Nanobody variants against fatty acid binding protein 5

Target, fatty acid binding protein 5: MANADAFLGKWSLISSEGFEDYMKELGVGMAMRKMGNMAKPDVIITKNDDTFTVKTESTFKTSAFSFKLNEKFDENTIDGRKTQTLITLDDNNVLTQVQQWDGKETTITRKIEDGKLIVECVLNGVKCTRVYQKV

Starting nanobody: QWQLVESGGGLVQAGGSLRLSCTASGRLFSDDIDGWYRQTAGNEREWVAFIYKKNITAYADSVKGRFTISRDNAKNTVYLQMNSLKPEDTAVYYCARHRYTKSLLNYYEYWGQGTPVTVSS

The two are predicted to dock like this:
């Protein structure tokens, strides 16, 4: 049985690859891409009953979204998109977040590997990997 | 018409320093990102530095440790302190203001006319 409790906690960014290119593919302008790429956010994942909240905190910006697994919701992304989003958990404990907007789609996967949170974002073949360590 | 006006360029020997200023007409918005770019003949404009909010800054690798961007919000003025100048820093320097709407995907750009900097060896 898949168990999402392993994702709960506070996570600090320790490595990032491809994030500026991913932001460029989203349409983020260069000034904000440079600002965003230097950020080292914390991600805080909590659960109340069957509702999860993912909060991202940095010196630049704080954002949050809440969801229930397998239930579509409207998400206001940190970069300003309004997406129809679905988050699912598979039998390998991989959380998959699919955001859809304007006929486009990006997929964000999260997994725990060696005690680290591995976040992978893909849009139009452009791949970003961000790794977080539990605080 | 709202304008950005650069000043402080000139001729300087390698190892020297210059301070560029960019004064904007109009008003500074809280989410404006101000920056400096530079351009040599026949090449695309190259980003140098950005400043956001009070003290959030970013620099191109080629200038880290040598250049410092700052902003005086009351004077609506952005500065670029350029130390340990090298001949490869020779360029026309432009300031720019990037004004975002509610989305990071839509923004306006306002540009100065440029101020030439020549670093002799």
């Amino acid at each position: 049985m898949a168990n999402a409790d392993a994702f709960l906690g506070k996570w600090s960014l320790i490595s990032s690859e491809g994030f500026e290119d991913y932001m460029k593919e989203l349409g983020v302008g260069m000034a904000m891409r440079k600002m965003g790429n230097m950020a080292k956010p914390d991600v805080i994942i909590t659960k109340n009953d069957d509702t999860f909240t993912v909060k991202t905190e940095s010196t630049f910006k704080t954002s949050a979204f809440s969801f229930k697994l397998n239930e579509k919701f409207d998400e206001n992304t940190i970069d300003g998109r309004k997406t129809q989003t679905l988050i699912t958990l598979d039998d390998n404990n991989v959380l998959t977040q699919v955001q859809q907007w304007d006929g486009k789609e990006t997929t964000i996967t999260r997994k725990i590997e060696d005690g680290k949170l591995i976040v992978e974002c893909v849009l139009n073949g452009v791949k970003c990997t961000r790794v977080y360590q539990k605080v | 018409q709202w304008q950005l006006v650069e000043s402080g360029g000139g001729l300087v020997q390698a190892g020297g320093s210059l301070r560029l200023s960019c004064t904007a007409s109009g008003r500074l918005f809280s989410d404006d990102i101000d920056g400096w770019y530079r351009q040599t003949a026949g090449n695309e404009r190259e980003w140098v530095a950005f400043i956001y909010k009070k003290n959030i800054t970013a620099y191109a690798d080629s200038v880290k440790g040598r250049f410092t961007i700052s902003r005086d919000n009351a004077k609506n003025t952005v500065y670029l302190q350029m130390n340990s100048l090298k001949p490869e820093d020779t360029a026309v320097y432009y300031c720019a203001r990037h004004r975002y709407t509610k989305s990071l995907l839509n923004y306006y750009e306002y540009w100065g006319q440029g101020t030439p900097v020549t670093v002799s060896s």

The site centers on a largely helical, methionine-rich stretch of the target, Leu26 to Met38, flanked by target Thr59 to Lys61 and Ile78 to Arg81. Numbering is sequential along each chain, not by an antibody scheme. All structures and outcomes here are computed, with no measurements behind them. Each design makes swaps in the best nanobody so far and is compared with it.

1. Thr57→Ala + Tyr100→Trp + Tyr107→His. Thr57 grazes target Met35 and Met38, Tyr100 lies against target Met32 and hydrogen-bonds to its backbone, and Tyr107 meets target Gly29. The prediction for this trio: binding is down. No reliable pose emerges to show which swap is responsible, and the starting design stays.

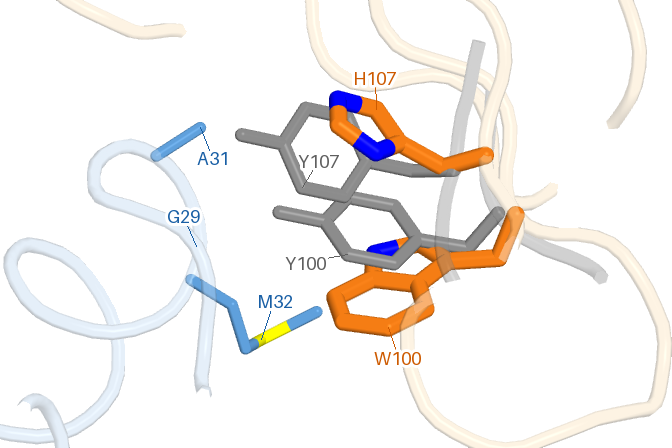
Tyr100→Trp + Tyr107→His laid onto the earlier pose, with old side chains gray, new ones orange, and target Gly29, Ala31 and Met32 blue. Only one of the repeated predictions is pictured each time, with dashes for its possible hydrogen bonds; the text follows the consensus of the predictions, so the two can differ.

2. Ile56→Met. In CDR2, Ile56 rests against target Phe60. The binder with Met56 is a stronger predicted hit than the starting design. Methionine keeps that contact and adds target Met35, probably because its longer, flexible chain reaches further across the nonpolar surface. The swap is kept.

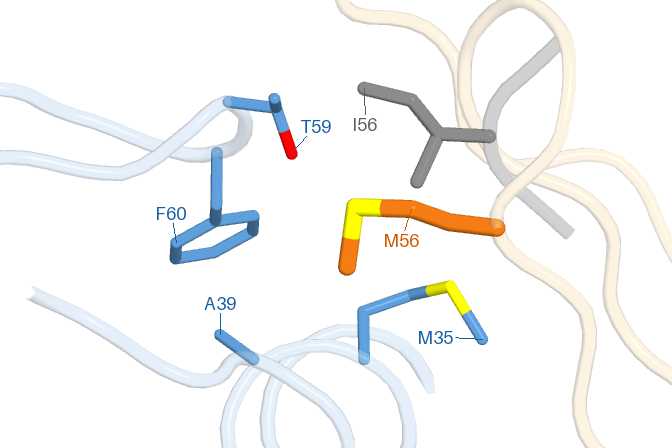
Ile56→Met with target Met35, Ala39, Thr59 and Phe60.

3. Tyr52→Asn. In CDR2, Tyr52 contacts target Met35 and Phe60. The Asn52 variant shows better predicted binding and is carried forward. Asparagine retains only Met35, but binder Met56 gains target Met38 and binder Ala58 gains target Lys34. Removing the ring may let these neighbors settle against the helix.

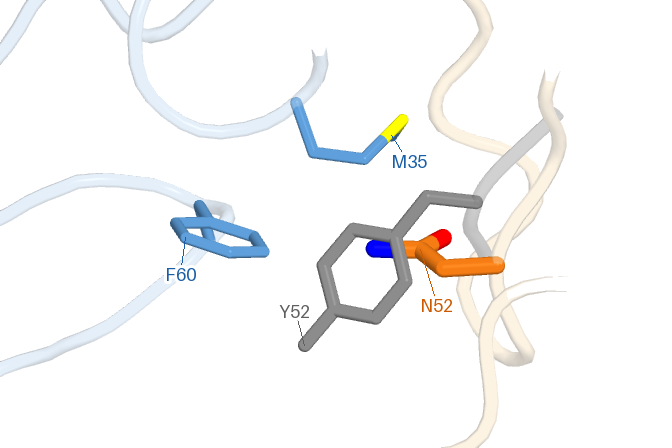
Tyr52→Asn with target Met35 and Phe60.

4. Phe50→Tyr + Ser103→Leu + Leu105→Ile. Phe50 in CDR2 covers target Met30, Ala31 and Lys34. In CDR3, Ser103 skims target Asp79 and Gly80, and Leu105 meets target Gly27 and Val28. Should these swaps be made, recognition is predicted to deteriorate sharply. The pose shifts: Tyr50 moves to target Met35 and Phe60, Leu103 reaches target Lys82, and Ile105 has no lasting partner. Binder Ile33 and Tyr37 lose their helix contacts, a likely cost. The set is dropped.

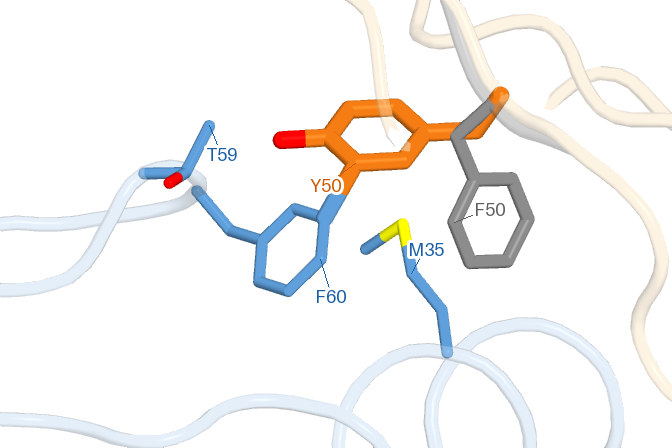
Phe50→Tyr with target Met35, Thr59 and Phe60, the old binder laid onto the new pose.

5. Phe50→Leu. The original ring sits on target Met30, Ala31 and Lys34. After this swap, the binder is expected to bind about as before. Leucine holds Ala31 and Lys34 but gives up Met30, suggesting that a smaller nonpolar side chain can serve here. Phe50 stays.

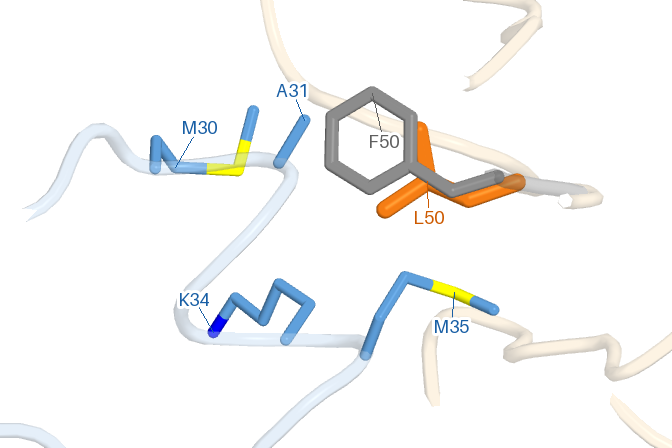
Phe50→Leu with target Met30, Ala31, Lys34 and Met35.

6. Phe50→Tyr. This adds only a hydroxyl to the ring facing target Met30, Ala31 and Lys34. Given Tyr50, the variant is expected to fall far short of the best design so far in binding. The nanobody sits differently, with tyrosine on target Met35 and Phe60. The original spot probably lacks room or a polar partner for the hydroxyl, which could also account for design 4.

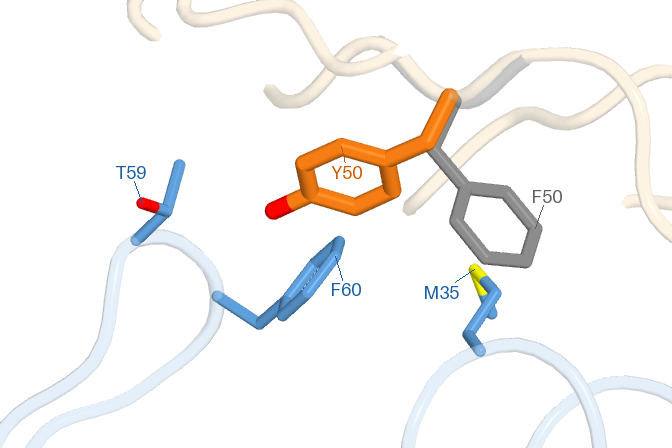
Phe50→Tyr, the old binder overlaid on the new pose, beside target Met35, Thr59 and Phe60.

7. Leu104→Glu. In CDR3, Leu104 touches target Met32, Lys61 and Asp79, sharing a backbone-to-backbone hydrogen bond with the last. The computed call for Glu104: binding is down. Glutamate keeps these contacts and adds target Val28 and a salt bridge to Lys61, while binder Met56 loses target Met38 and Ala39. The bridge may not repay the cost of stripping water from a charge. Leu104 stays.

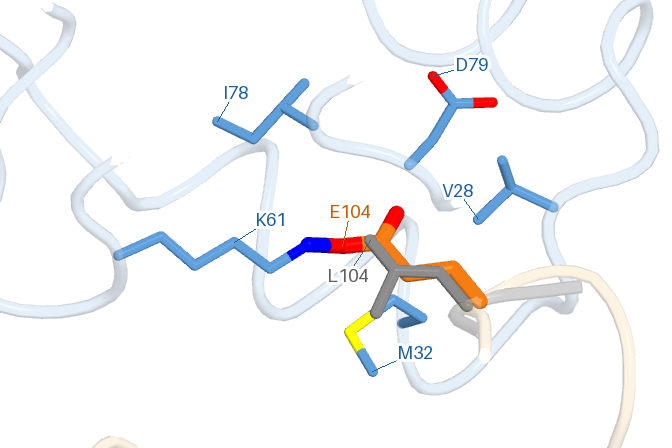
Leu104→Glu with target Val28, Met32, Lys61, Ile78 and Asp79.

8. Phe50→Glu + Asn52→Pro + Lys54→Phe. Phe50 covers target Met30, Ala31 and Lys34, Asn52 meets target Met35, and Lys54 brushes target Thr59 and Phe60. This binder is a far weaker predicted hit than the best design so far. Its placement is uncertain, so contacts offer no explanation. A charge on the nonpolar patch and proline strain in CDR2 are both plausible causes.

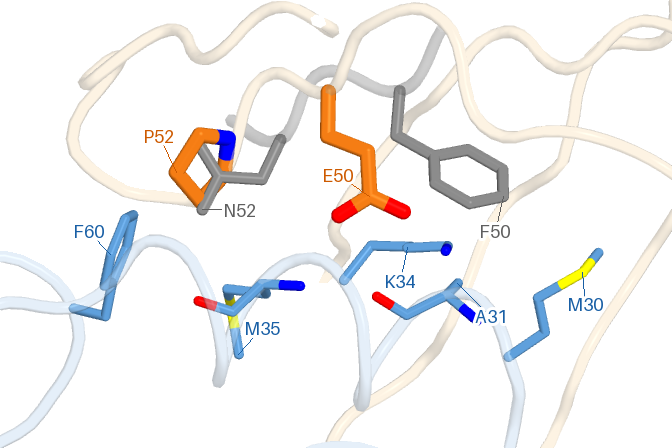
Phe50→Glu + Asn52→Pro with target Met30, Ala31, Lys34, Met35 and Phe60.

9. Asp31→Tyr + Phe50→Tyr + Leu104→Val. Asp31 in CDR1 grazes target Met32 and Lys61, Phe50 sits on the target helix, and Leu104 bonds to the backbone of target Asp79. The variant shows much poorer predicted binding. In an altered pose, Tyr50 again finds target Met35 and Phe60, hydrogen-bonding to the latter's backbone. Tyr31 has no stable contact, and Val104 only skims target Gly80. Tyr50 alone suffices for a large loss, so the other swaps cannot be judged.

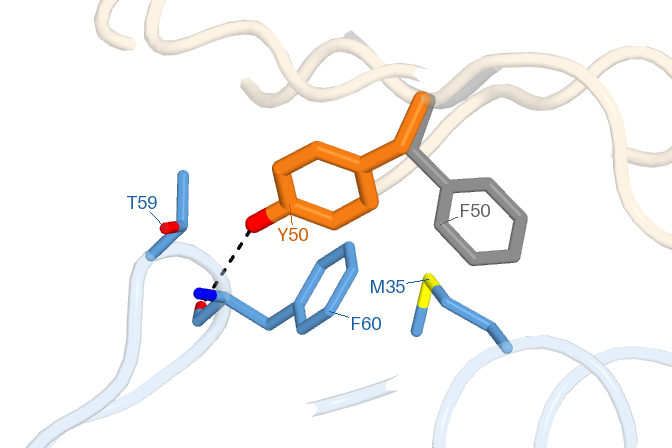
Phe50→Tyr near target Met35, Thr59 and Phe60, with the old binder placed on the new pose.

10. Ala58→Trp. In CDR2, Ala58 touches target Lys34. Should this swap be made, recognition is expected to deteriorate. Tryptophan reaches target Met35 and Met38, but binder Trp47 and Phe50 lose target Met30, and binder Asn52 loses target Met35. The bulky indole seems to lever its neighbors away.

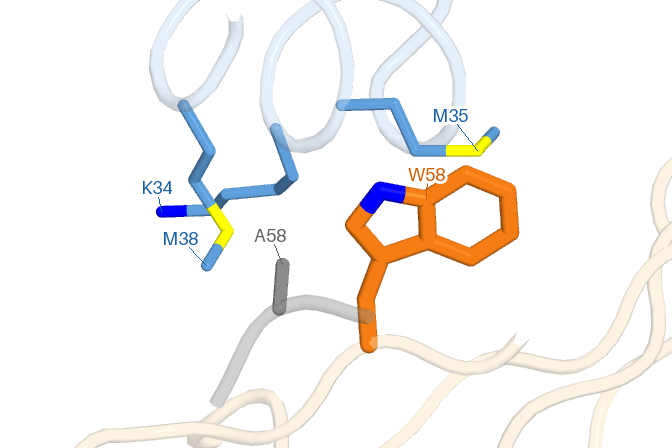
Ala58→Trp with target Lys34, Met35 and Met38.

11. Tyr100→Phe + Ser103→Tyr + Leu104→Phe. Tyr100 bonds to the backbone of target Met32, Ser103 brushes target Asp79 and Gly80, and Leu104 lies among target Met32, Lys61 and Asp79. After these swaps, the binder is predicted to bind far more loosely. Crowding in CDR3 or the missing Tyr100 hydroxyl could matter, but there is no dependable pose to check.

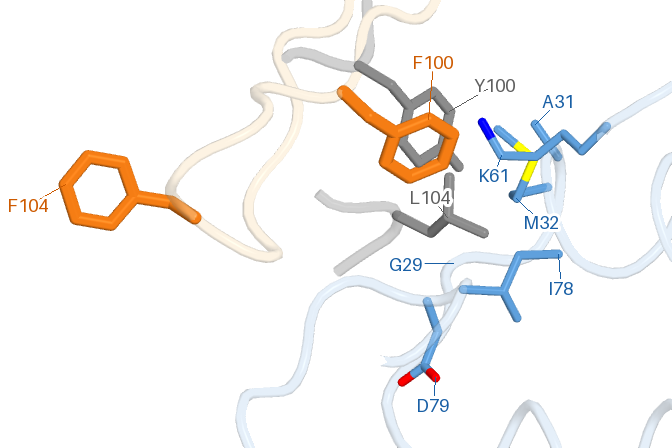
Tyr100→Phe + Leu104→Phe laid onto the earlier pose, with target Gly29, Ala31, Met32, Lys61, Ile78 and Asp79.

12. Ala58→Val + Leu105→His + Tyr107→Glu. Ala58 meets target Lys34, Leu105 target Gly27 and Val28, and Tyr107 target Gly29. Given these swaps, the variant is expected to surpass the best design so far in binding. Val58 adds target Met35 and Met38. His105 lies against target Leu26, Gly27, Asp79 and Arg81, hydrogen-bonding to Asp79 and the Leu26 backbone. Glu107 hardly reaches target Gly29, and binder Tyr100 loses its hydrogen bond. The added packing and polar contacts probably outweigh these losses, though no swap can be credited alone. All three are kept.

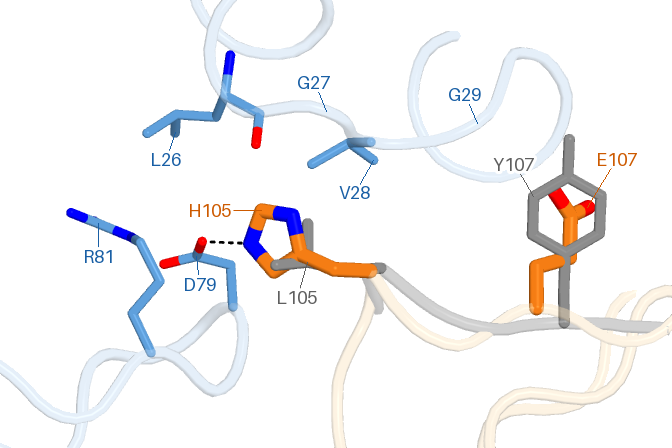
Leu105→His + Tyr107→Glu with target Leu26 to Gly29, Asp79 and Arg81.

13. Asn52→Phe. Asn52 rests on target Met35. The prediction for Phe52: binding is sharply down. The ring adds target Ala31, but binder Met56 loses target Ala39, binder Val58 loses target Lys34, and a salt bridge from binder Asp31 to target Lys61 breaks. As with tyrosine, a ring here appears to unseat its neighbors.

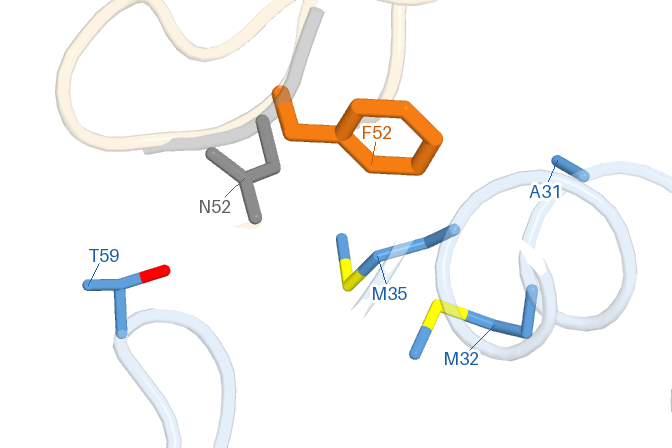
Asn52→Phe with target Ala31, Met32, Met35 and Thr59.

14. Tyr100→Val. In CDR3, Tyr100 leans on target Met32. The binder with Val100 is a weaker predicted hit than the best design so far. Valine keeps that contact and CDR3 gains hydrogen bonds to the target backbone, but binder Phe50 loses target Met30, binder Met56 loses target Ala39, and the salt bridge goes. The larger tyrosine may help position the wider interface.

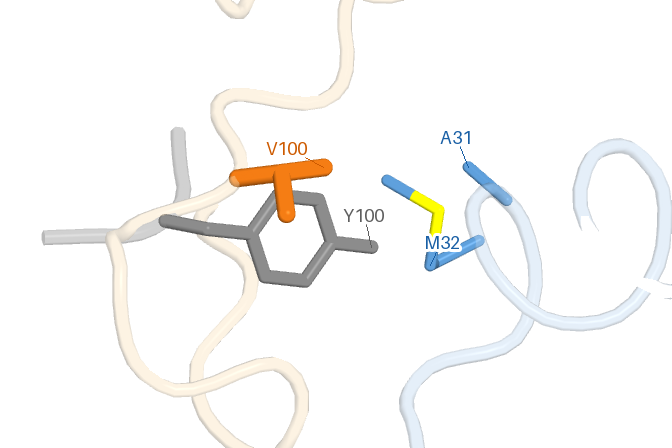
Tyr100→Val with target Ala31 and Met32.

15. Met56→His + Val58→Phe + His105→Asn. Met56 and Val58 together cover target Lys34, Met35, Met38 and Ala39, while His105 links target Leu26 and Asp79. The variant shows far poorer computed binding. His56 turns to target Thr59 and bonds to its backbone, Phe58 keeps only target Met35 and Met38, and Asn105 touches only target Gly27. Thinner helix packing and the lost His105 hydrogen bonds may both contribute.

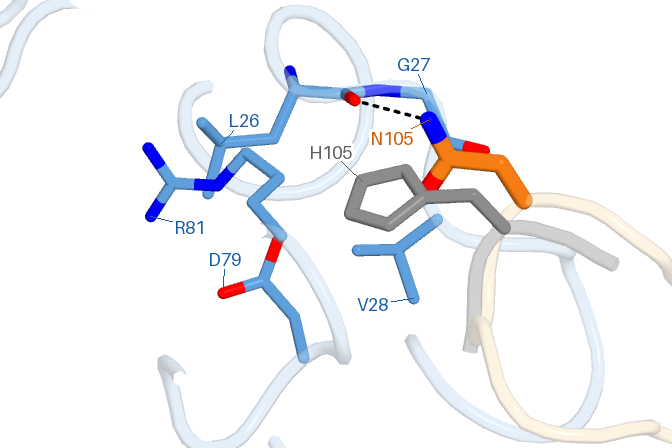
His105→Asn with target Leu26, Gly27, Val28, Asp79 and Arg81.

16. Ile33→Leu + Ser103→Lys + Leu104→Gly. Ile33 in CDR1 contacts target Ala31, Met32 and Met35. Ser103 meets target Gly80, and Leu104 meets target Val28, Met32 and Asp79. Should these swaps be made, recognition is predicted to deteriorate greatly. Leu33 keeps the same partners, but Lys103 and Gly104 scarcely touch the target, and both the backbone bond to Asp79 and the salt bridge vanish. Glycine may loosen the loop, though it is not tested alone.

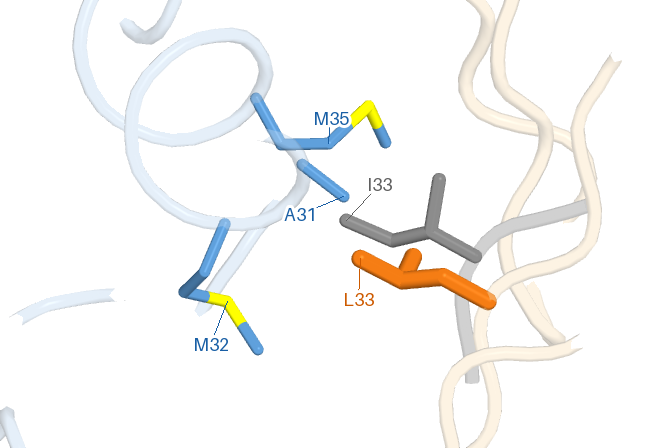
Ile33→Leu with target Ala31, Met32 and Met35.

17. Ile33→Trp + Phe50→Tyr + Tyr100→Glu. Ile33 covers target Ala31, Met32 and Met35, Phe50 covers target Met30, Ala31 and Lys34, and Tyr100 meets target Met32. After these swaps, the binder is expected to bind much more loosely. No trustworthy pose results. Tyr50 could explain the loss by itself, leaving the other effects unknown.

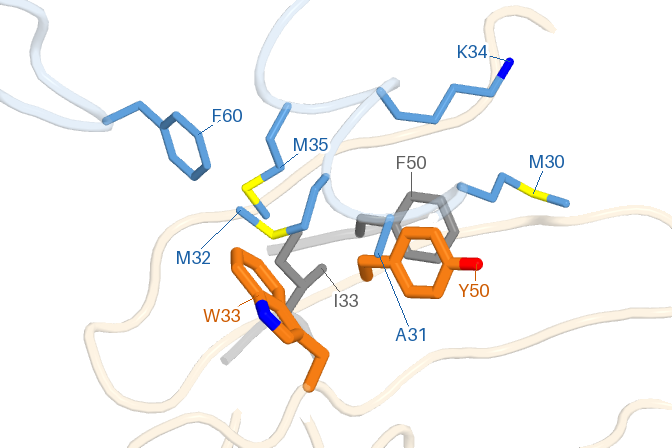
Ile33→Trp + Phe50→Tyr with target Met30, Ala31, Met32, Lys34, Met35 and Phe60.

The best overall is design 12, carrying Tyr52→Asn + Ile56→Met + Ala58→Val + Leu105→His + Tyr107→Glu. It is predicted to bind far better than the start, and its interface is modelled with confidence.

Final nanobody: QWQLVESGGGLVQAGGSLRLSCTASGRLFSDDIDGWYRQTAGNEREWVAFINKKNMTVYADSVKGRFTISRDNAKNTVYLQMNSLKPEDTAVYYCARHRYTKSLHNEYEYWGQGTPVTVSS

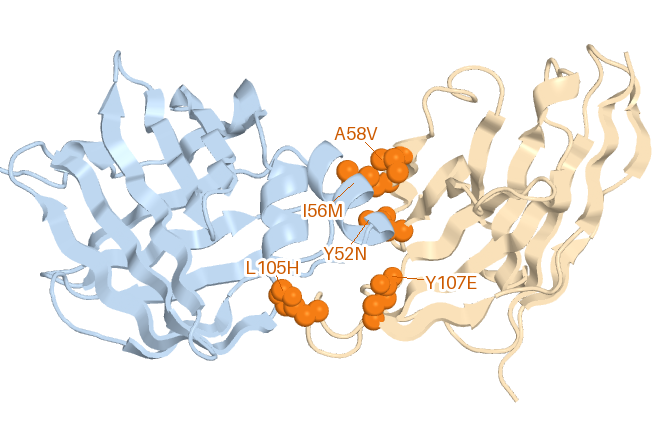
The final complex, with the target pale blue, the binder pale orange and side chains that differ from the start as orange spheres.

The predictions favor close, mostly nonpolar cover of the target's methionine-rich helix. Binder Tyr37, Trp47 and Phe50 gather around target Met30, with leucine tolerated at 50. Binder Ile33 and Tyr100 cover target Met32. Around target Met35, the binder does best with a small asparagine at 52 and a flexible methionine at 56.

At the edges, the favored design has a nonpolar Leu104 whose backbone pairs with target Asp79, an Asp31 salt bridge to target Lys61, and a Lys54 hydrogen bond to the backbone of target Thr59. The binder's compact Val58 and hydrogen-bonding His105 are supported only as a set with Glu107.

The predictions disfavor tyrosine at binder position 50, aromatic rings at 52, tryptophan at 58, valine at 100 and glutamate at 104. In these models, a new contact tends not to help when it dislodges the binder's packing on the helix.